# Fitting a nanobody to a DUF4398 helix

A phenylalanine on a helix of the target, a DUF4398 domain-containing protein from Methylococcaceae, sat at the center of this site. The starting nanobody surrounded it with framework residues and all three CDRs.

Target: MKSTIKIIALLALTNLSLPVFAEATGEAQVRAAAEGTVTKIEEAIGLLEKSADKEAIATALAEARQLQKEFRYERTERQRQRASGKLRQASDEFEKGDKAAAEATLKASLETYKEMLKIYKDAH

Starting nanobody: QVQLVESGGGLVQPGGSLRLSCAASGFTSSTFGSYALGWFRQAPGQGLEAVAAIIVSSGRTYYADSVKGRFTISRDNSKNTLYLQMNSLRAEDTAVYYCAAARVTLGSRPGVPDYWGQGTLVTVSS

Folding the sequences together gives this model.
């Protein structure tokens, strides 16, 4: 406990980020967000195809929209902005009751996130 | 309780080699894959430096420029043990070496370990 407290205080006083470890943990967080985004969109599409409960679909969409915010990579940031716009559009279409439009828009967004994930994984 | 215990420090001549070990206990098998493990060091009169890191789930490794090509981080899945193989040691590698672990979750601060060992001293001297 005392050693742990001293080390934490030292990190706060000298450097908030230690480049090697910050790089490792930051990359792992981005990968988790990227994979989570794809998974939640796939979940939402599956729920739509089964005409599942509206709340379950809305929850999966909301989780995907939050996760993709953490999918940060310089080479794909423009793609992320476009794909996140499609996620918002799909959510709006779903709330208006247009399930067919929502599913089509989600599938388009999913393909962009999958492309982004491939670019990220090839570079990392 | 999660514990990290370093061993393998000691006195070694310049150009020599040393292997540090970090025994990890108290992690559940279901959560351990969410961790990054690392070695840190603090030389006399210096700040803390991250030396090497490994991501448990992917096996990806990261090294400070000062140690690339000389140090190798690794782990033994069967023993829950983290290693640092240090070759071509130099006087400037003299430091207390710490093992550390951070759970990687969305929203956590990158580079801030959750658990630390108590350290093991490495002295590189003629």
């Amino acid at each position: 406990m005392k050693s742990t407290i001293k080390i934490i205080a030292l990190l706060a006083l000298t450097n908030l980020s230690l480049p090697v470890f910050a790089e490792a943990t930051g990359e792992a967080q981005v990968r988790a967000a990227a994979e989570g985004t794809v998974t939640k969109i796939e979940e939402a599409i599956g729920l739509l195809e089964k005409s599942a409960d509206k709340e379950a679909i809305a929850t999966a969409l909301a989780e995907a929209r939050q996760l993709q915010k953490e999918f940060r990579y310089e080479r794909t940031e423009r793609q992320r902005q476009r794909a996140s716009g499609k996620l918002r559009q799909a959510s709006d279409e779903f709330e208006k009751g247009d399930k067919a439009a929502a599913e089509a828009t989600l599938k388009a967004s999913l393909e962009t996130y999958k492309e982004m994930l491939k670019i990220y994984k090839d570079a990392h | 309780q999660v514990q990290l215990v370093e061993s393998g420090g000691g006195l070694v001549q310049p150009g020599g080699s040393l292997r540090l070990s970090c025994a990890a206990s108290g992690f559940t098998s279901s959560t351990f894959g969410s961790y990054a493990l690392g070695w840190f060091r603090q030389a006399p009169g210096q700040g803390l430096e991250a030396v090497a890191a490994i991501i448990v789930s992917s096996g990806r490794t990261y090294y400070a420029d000062s140690v690339k090509g000389r140090f190798t981080i690794s782990r033994d899945n069967s023993k829950n043990t983290l290693y640092l193989q240090m070759n071509s040691l130099r006087a400037e590698d003299t430091a207390v070496y710490y093992c550390a672990a951070a759970r990687v979750t969305l929203g956590s601060r990158p580079g801030v370990p959750d658990y630390w060992g108590q350290g093991t001293l490495v002295t590189v001297s003629s």

All structures and outcomes here were computed, and none was measured. Numbering is sequential along each chain, not an antibody scheme, and mutations always belong to the binder.

## The CDR3 loop and the CDR2 edge

Round 1 combined V104→H, S108→H, G111→I and P113→L, and ranked far worse than the start. V104, S108 and G111 had lined target T25 to Q29, while P113 had touched the central phenylalanine, F21. No reliable pose emerged, perhaps because larger side chains crowded the helix.

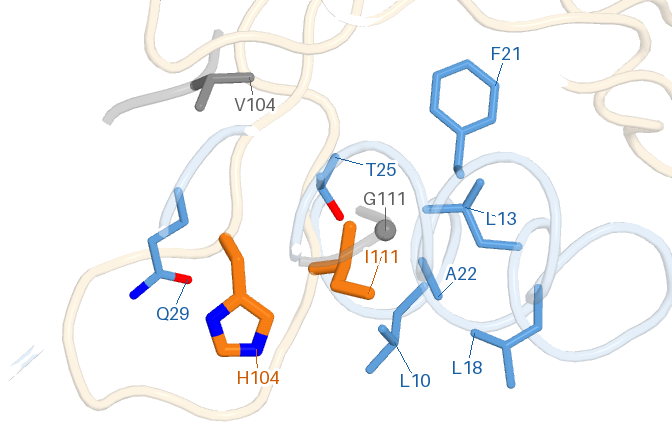
G111→I and V104→H near target F21, T25 and Q29, with old side chains gray, new ones orange and target residues blue. Throughout, dashed lines are the polar contacts of just the one model drawn; only those that persist from model to model count as bonds in the text.

In round 2, R60→L was strongly disfavored by the calculation. This CDR2 arginine had formed a salt bridge with target E27 and a hydrogen bond to the target H124 backbone. A leucine side chain can make neither, which may explain the uncertain docking.

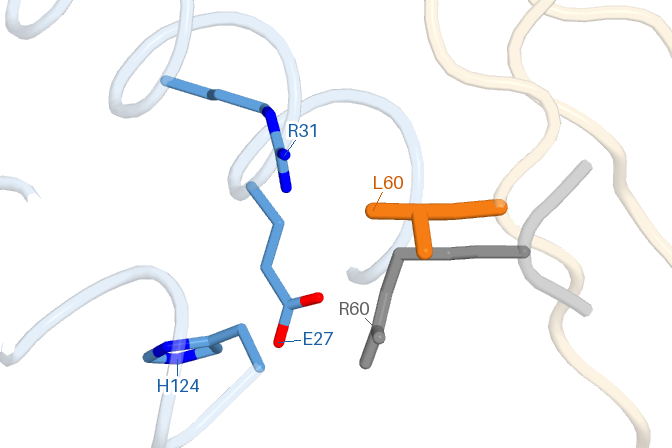
R60→L beside target E27, R31 and H124.

Round 3, L106→I, ranked better and became the current lead. Leucine had rested against target E70, whereas isoleucine also reached A32 and A33. Both are hydrophobic, so the gain probably came from shape, with branching nearer the backbone suiting these small alanines.

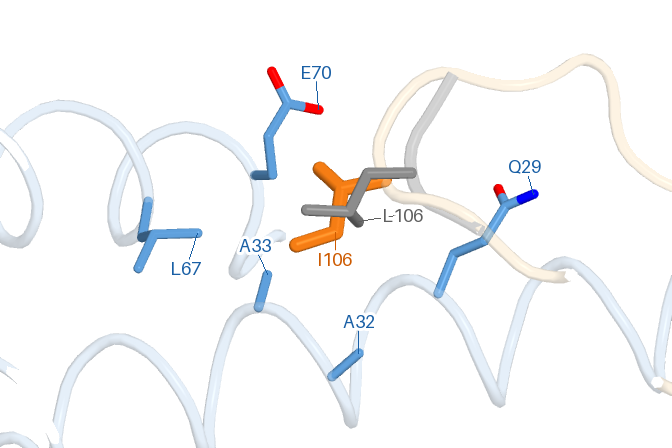
L106→I among target A32, A33 and E70.

Y62→D, G111→E, V112→W and P113→Q, in round 4, were expected to reduce affinity sharply. Binder Y62 had covered target E23 and A24 and hydrogen-bonded to E27. Aspartate might be repelled by those glutamates, but without a trustworthy pose the cause stayed open.

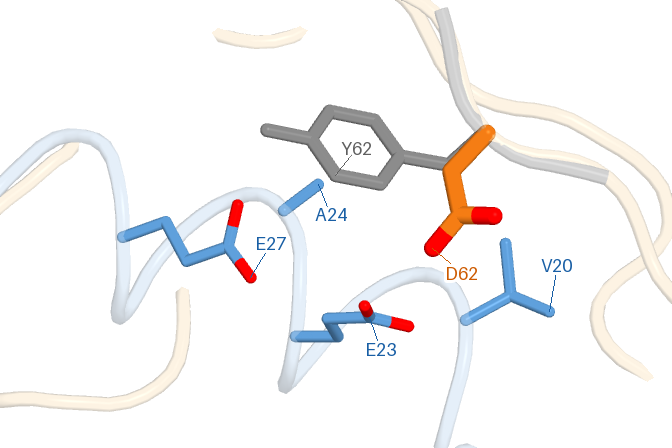
Y62→D laid onto the earlier pose, near target E23, A24 and E27.

Round 5 brought A36→L, I106→L, S108→G and P110→A, and ranked far worse. In the current lead, these positions had met target F21, the A32/A33 patch, Q29 and G26, respectively. The variant could not be placed reliably, and undoing round 3 was only one possible cause.

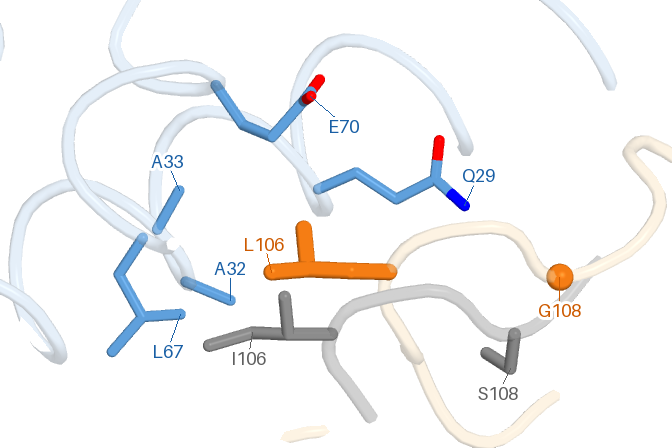
I106→L and S108→G near target Q29, A32 and A33.

## Around target F21 and the alanine patch

The calculation favored round 6, which made A53→I, T105→V and V112→E, and all three were carried forward. In CDR2, I53 kept target F21 and added A24, plausibly filling spare room. Binder I106 gained target L67, and P110 gained F21. Against that, binder A36 left F21 and positions 105 and 111 lost backbone hydrogen bonds. No single mutation could be credited.

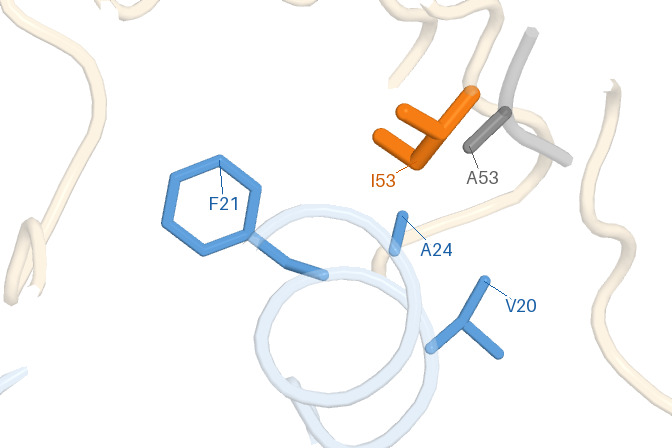
A53→I beside target V20, F21 and A24.

Round 7 tried I53→T, I106→L, G111→K and P113→L, which ranked far worse than the new lead. Binder I53 and P113 had flanked target F21, and I106 had covered the alanine patch. Disturbing both hydrophobic areas may be why no convincing complex formed.

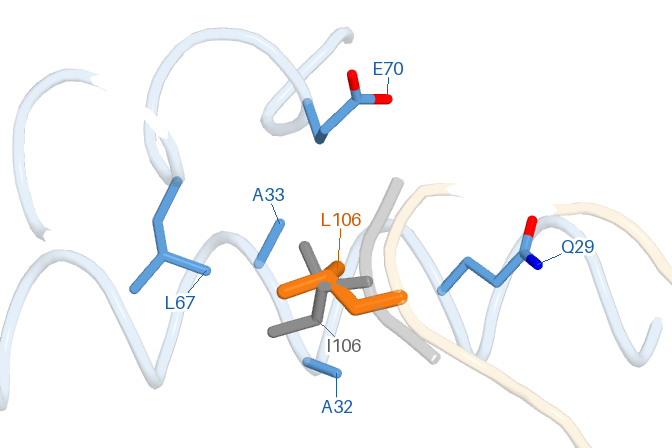
I106→L near target A32, A33, L67 and E70.

I106→E alone, in round 8, was predicted to reduce affinity greatly. Isoleucine had nestled among target A32, A33, L67 and E70. The new pose was unresolved, but glutamate would presumably bring a charge onto nonpolar surface beside another acid.

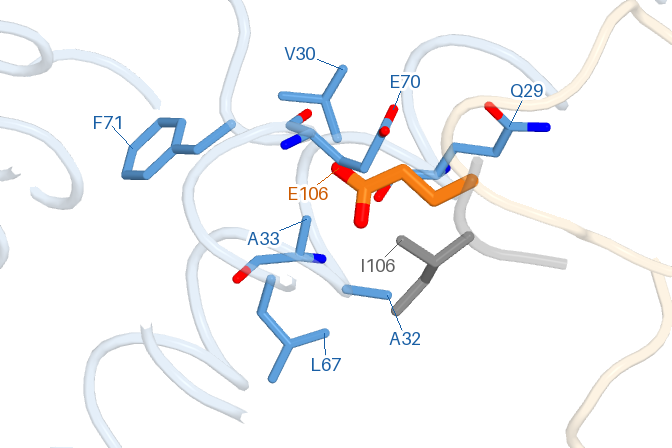
I106→E laid onto the earlier pose, among target A32, A33, L67 and E70.

Round 9, with I106→L, P110→A and E112→V, was heavily disfavored. Leucine held only target A33, giving up A32, L67 and E70, and A110 lost proline's contacts with target F21 and T25. Position 112 stayed peripheral, so thinner packing at the other two seemed the likely cost.

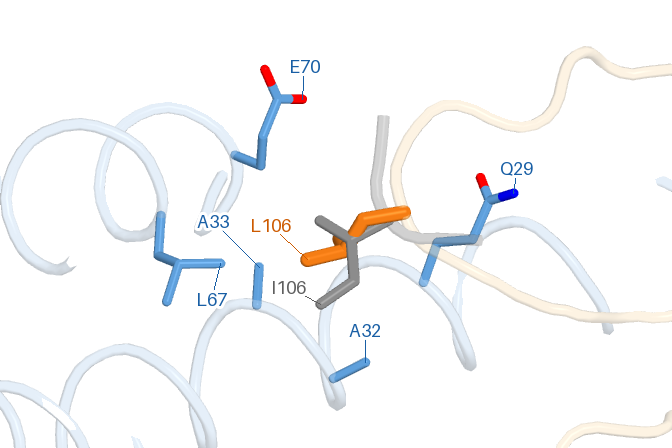
I106→L beside target A32, A33, L67 and E70.

R60→E, V104→Y, G107→V and P113→L ranked far worse in round 10. No dependable pose remained. The charge reversal removed the salt-bridge partner of target E27, and tyrosine may have been too large where V104 had met target A28 and Q29.

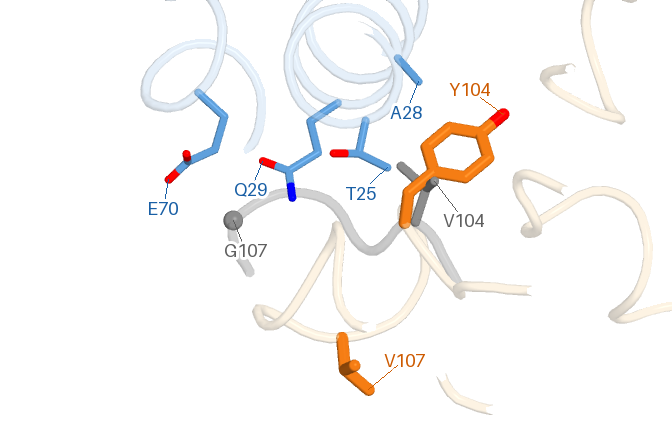
V104→Y and G107→V laid onto the earlier pose, near target A28, Q29 and E70.

For round 11's I53→Y, G107→P and S108→D, a large drop in affinity was expected. I53 had fitted against target F21 and A24, and the S108 backbone had bonded to target Q29. A bulky ring or a stiffened loop could have interfered, though the model was too uncertain to tell.

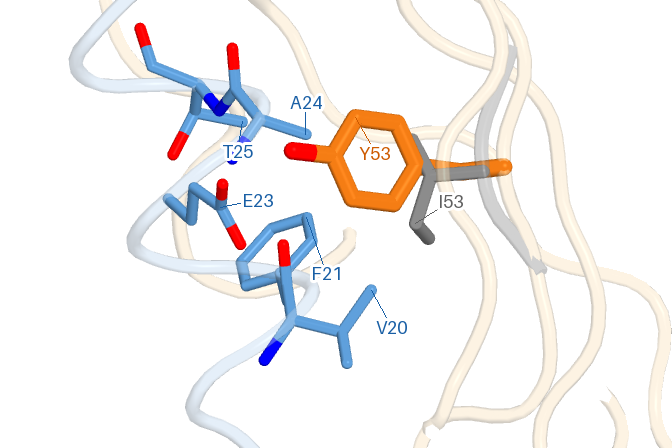
I53→Y laid onto the earlier pose, beside target V20, F21 and A24.

Round 12 introduced A36→T, A102→I and E112→I, and the calculation strongly disfavored it. Of the original residues, only A102 had pressed against the target, at F21. Crowding there was plausible, but there was no credible pose to check.

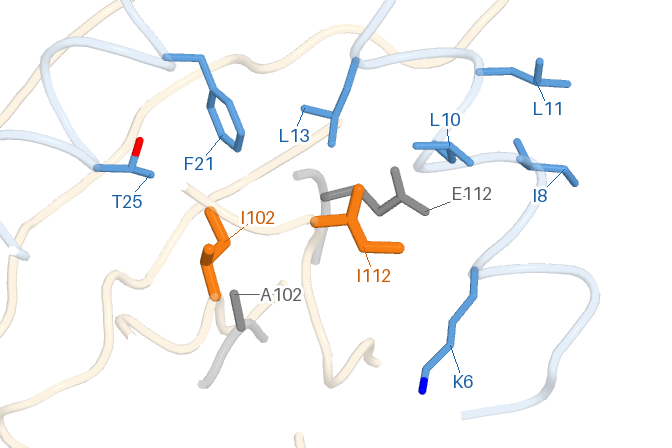
E112→I and A102→I near target L11, F21 and T25.

## Target E27 and the rim of the site

Round 13 made only Y62→L, which ranked worse. Leucine preserved the packing with target E23 and A24 but had no hydroxyl for E27, a likely part of the cost. Binder R60 also lost its hydrogen bond to target H124, and P110 its contact with F21.

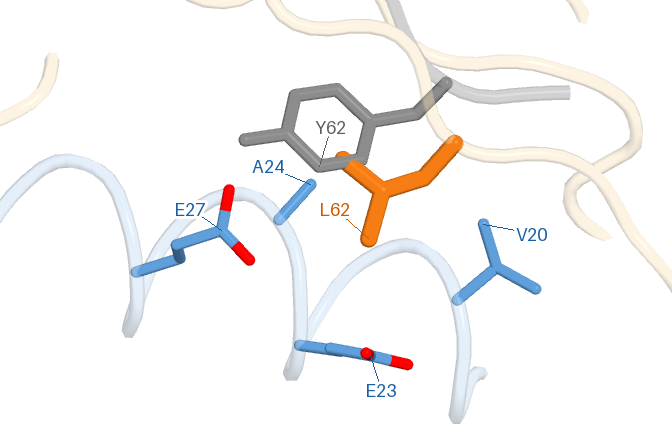
Y62→L beside target E23, A24 and E27.

In round 14, I53→A, S108→G, P110→A and E112→V left the ranking about level and were not kept. Packing thinned at 53 and 110, perhaps offset as binder A36 regained target F21 and G111 its hydrogen bond to T25. G108 still bonded to target Q29 through its backbone. Tolerance of P110→A and E112→V here cast suspicion on I106→L in round 9.

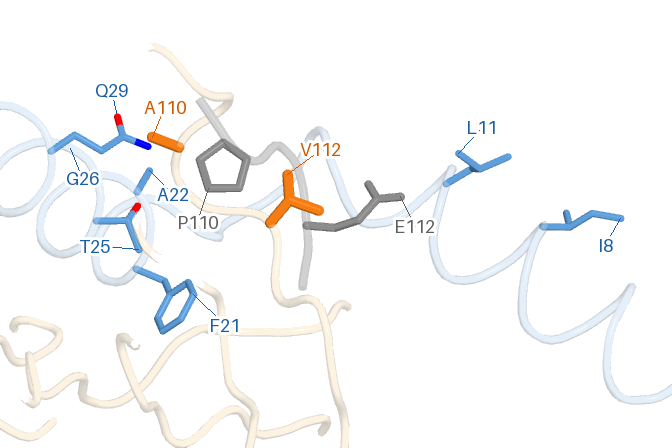
P110→A and E112→V near target F21, A22 and T25.

Round 15 combined F32→R, A36→I, Y62→L and P110→N, was expected to enhance affinity, and became the current lead. In CDR1, I36 settled against target T25 and A28, where alanine had only grazed T25, while binder position 32 made no lasting contact before or after. N110 kept target F21 but lost T25.

L62 again lacked the hydrogen bond to target E27, but binder I55 and R60 now packed against that residue, and S58 against target R31. The added packing may have outweighed a mutation that was disfavored alone.

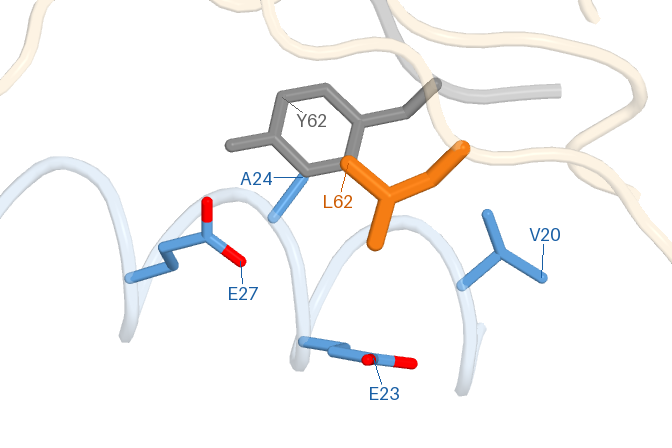
Y62→L near target V20, E23, A24 and E27.

With I106→N, S108→N, E112→Y and D114→F, round 16 ranked worse. The nanobody adopted a different pose: N106 traded the alanine patch for backbone hydrogen bonds with target Q66 and E70, and N108 lost Q29. Y112 reached target K6 and E70, and F114 found I5, K6 and A9, apparently without making up the loss.

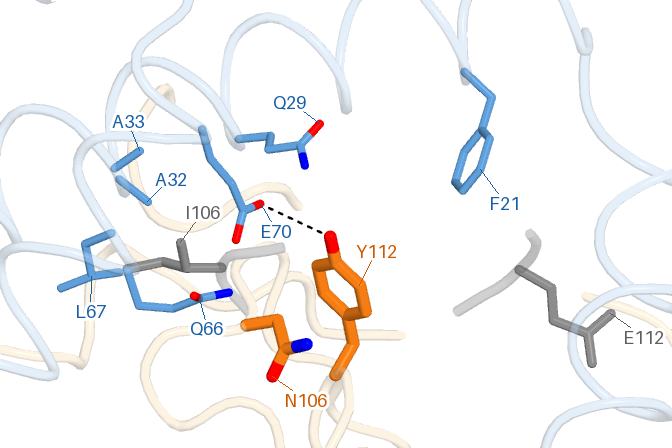
I106→N and E112→Y near target A32, A33, Q66 and E70.

Round 17's S58→E, R60→Y and G111→D were strongly disfavored. E58 gained salt bridges to target R31 and K121 but lay near the like charge of E35. Y60 touched target E27 without arginine's charge pairing, D111 stayed marginal, and binder I36 shifted from target T25 and A28 to F21. The new salt bridges seemingly could not replace what was lost.

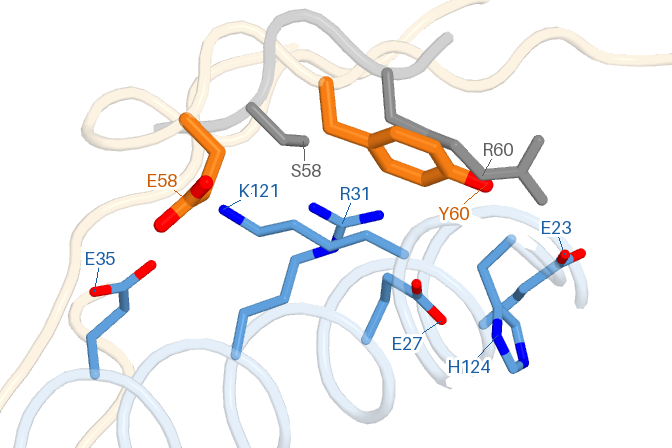
R60→Y and S58→E near target E27, R31, E35 and K121.

## The whole interface

The best design came from round 15 and ranked far better than the start. It carried F32→R, A36→I, A53→I, Y62→L, T105→V, L106→I, P110→N and V112→E.

Final nanobody: QVQLVESGGGLVQPGGSLRLSCAASGFTSSTRGSYILGWFRQAPGQGLEAVAIIIVSSGRTLYADSVKGRFTISRDNSKNTLYLQMNSLRAEDTAVYYCAAARVVIGSRNGEPDYWGQGTLVTVSS

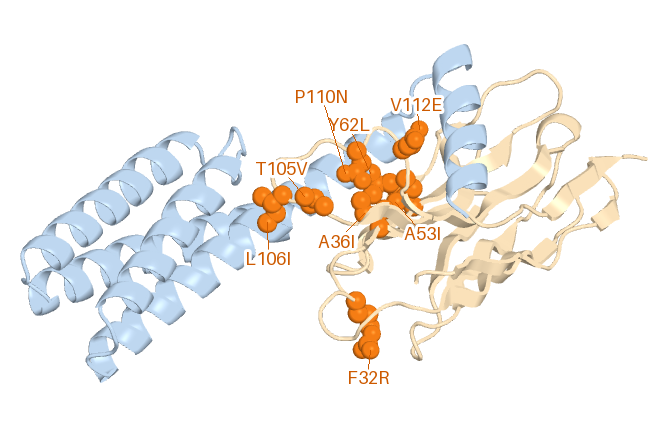
The final complex, with the target pale blue, the binder pale orange and side chains that differ from the start as orange spheres.

The predictions favored a largely nonpolar enclosure for target F21, built from binder F40, I53, A102 and P113, with I36, I55 and V104 continuing along the helix. Single mutations gave the clearest preferences: isoleucine over leucine or glutamate at 106, against target A32 and A33, and arginine over leucine at 60, opposite target E27. Tyrosine was preferred at 62 in isolation, although leucine served in the best combination. Binder 105 and 108 held target Q29 through backbone hydrogen bonds, so loop shape probably mattered more there than side chains.

The calculations argued against replacing R60 or making 106 polar. Less certainly, because those mutations came in groups, they also disfavored aromatic rings at 53 or 104, extra bulk at 102, and replacing G111 or P113.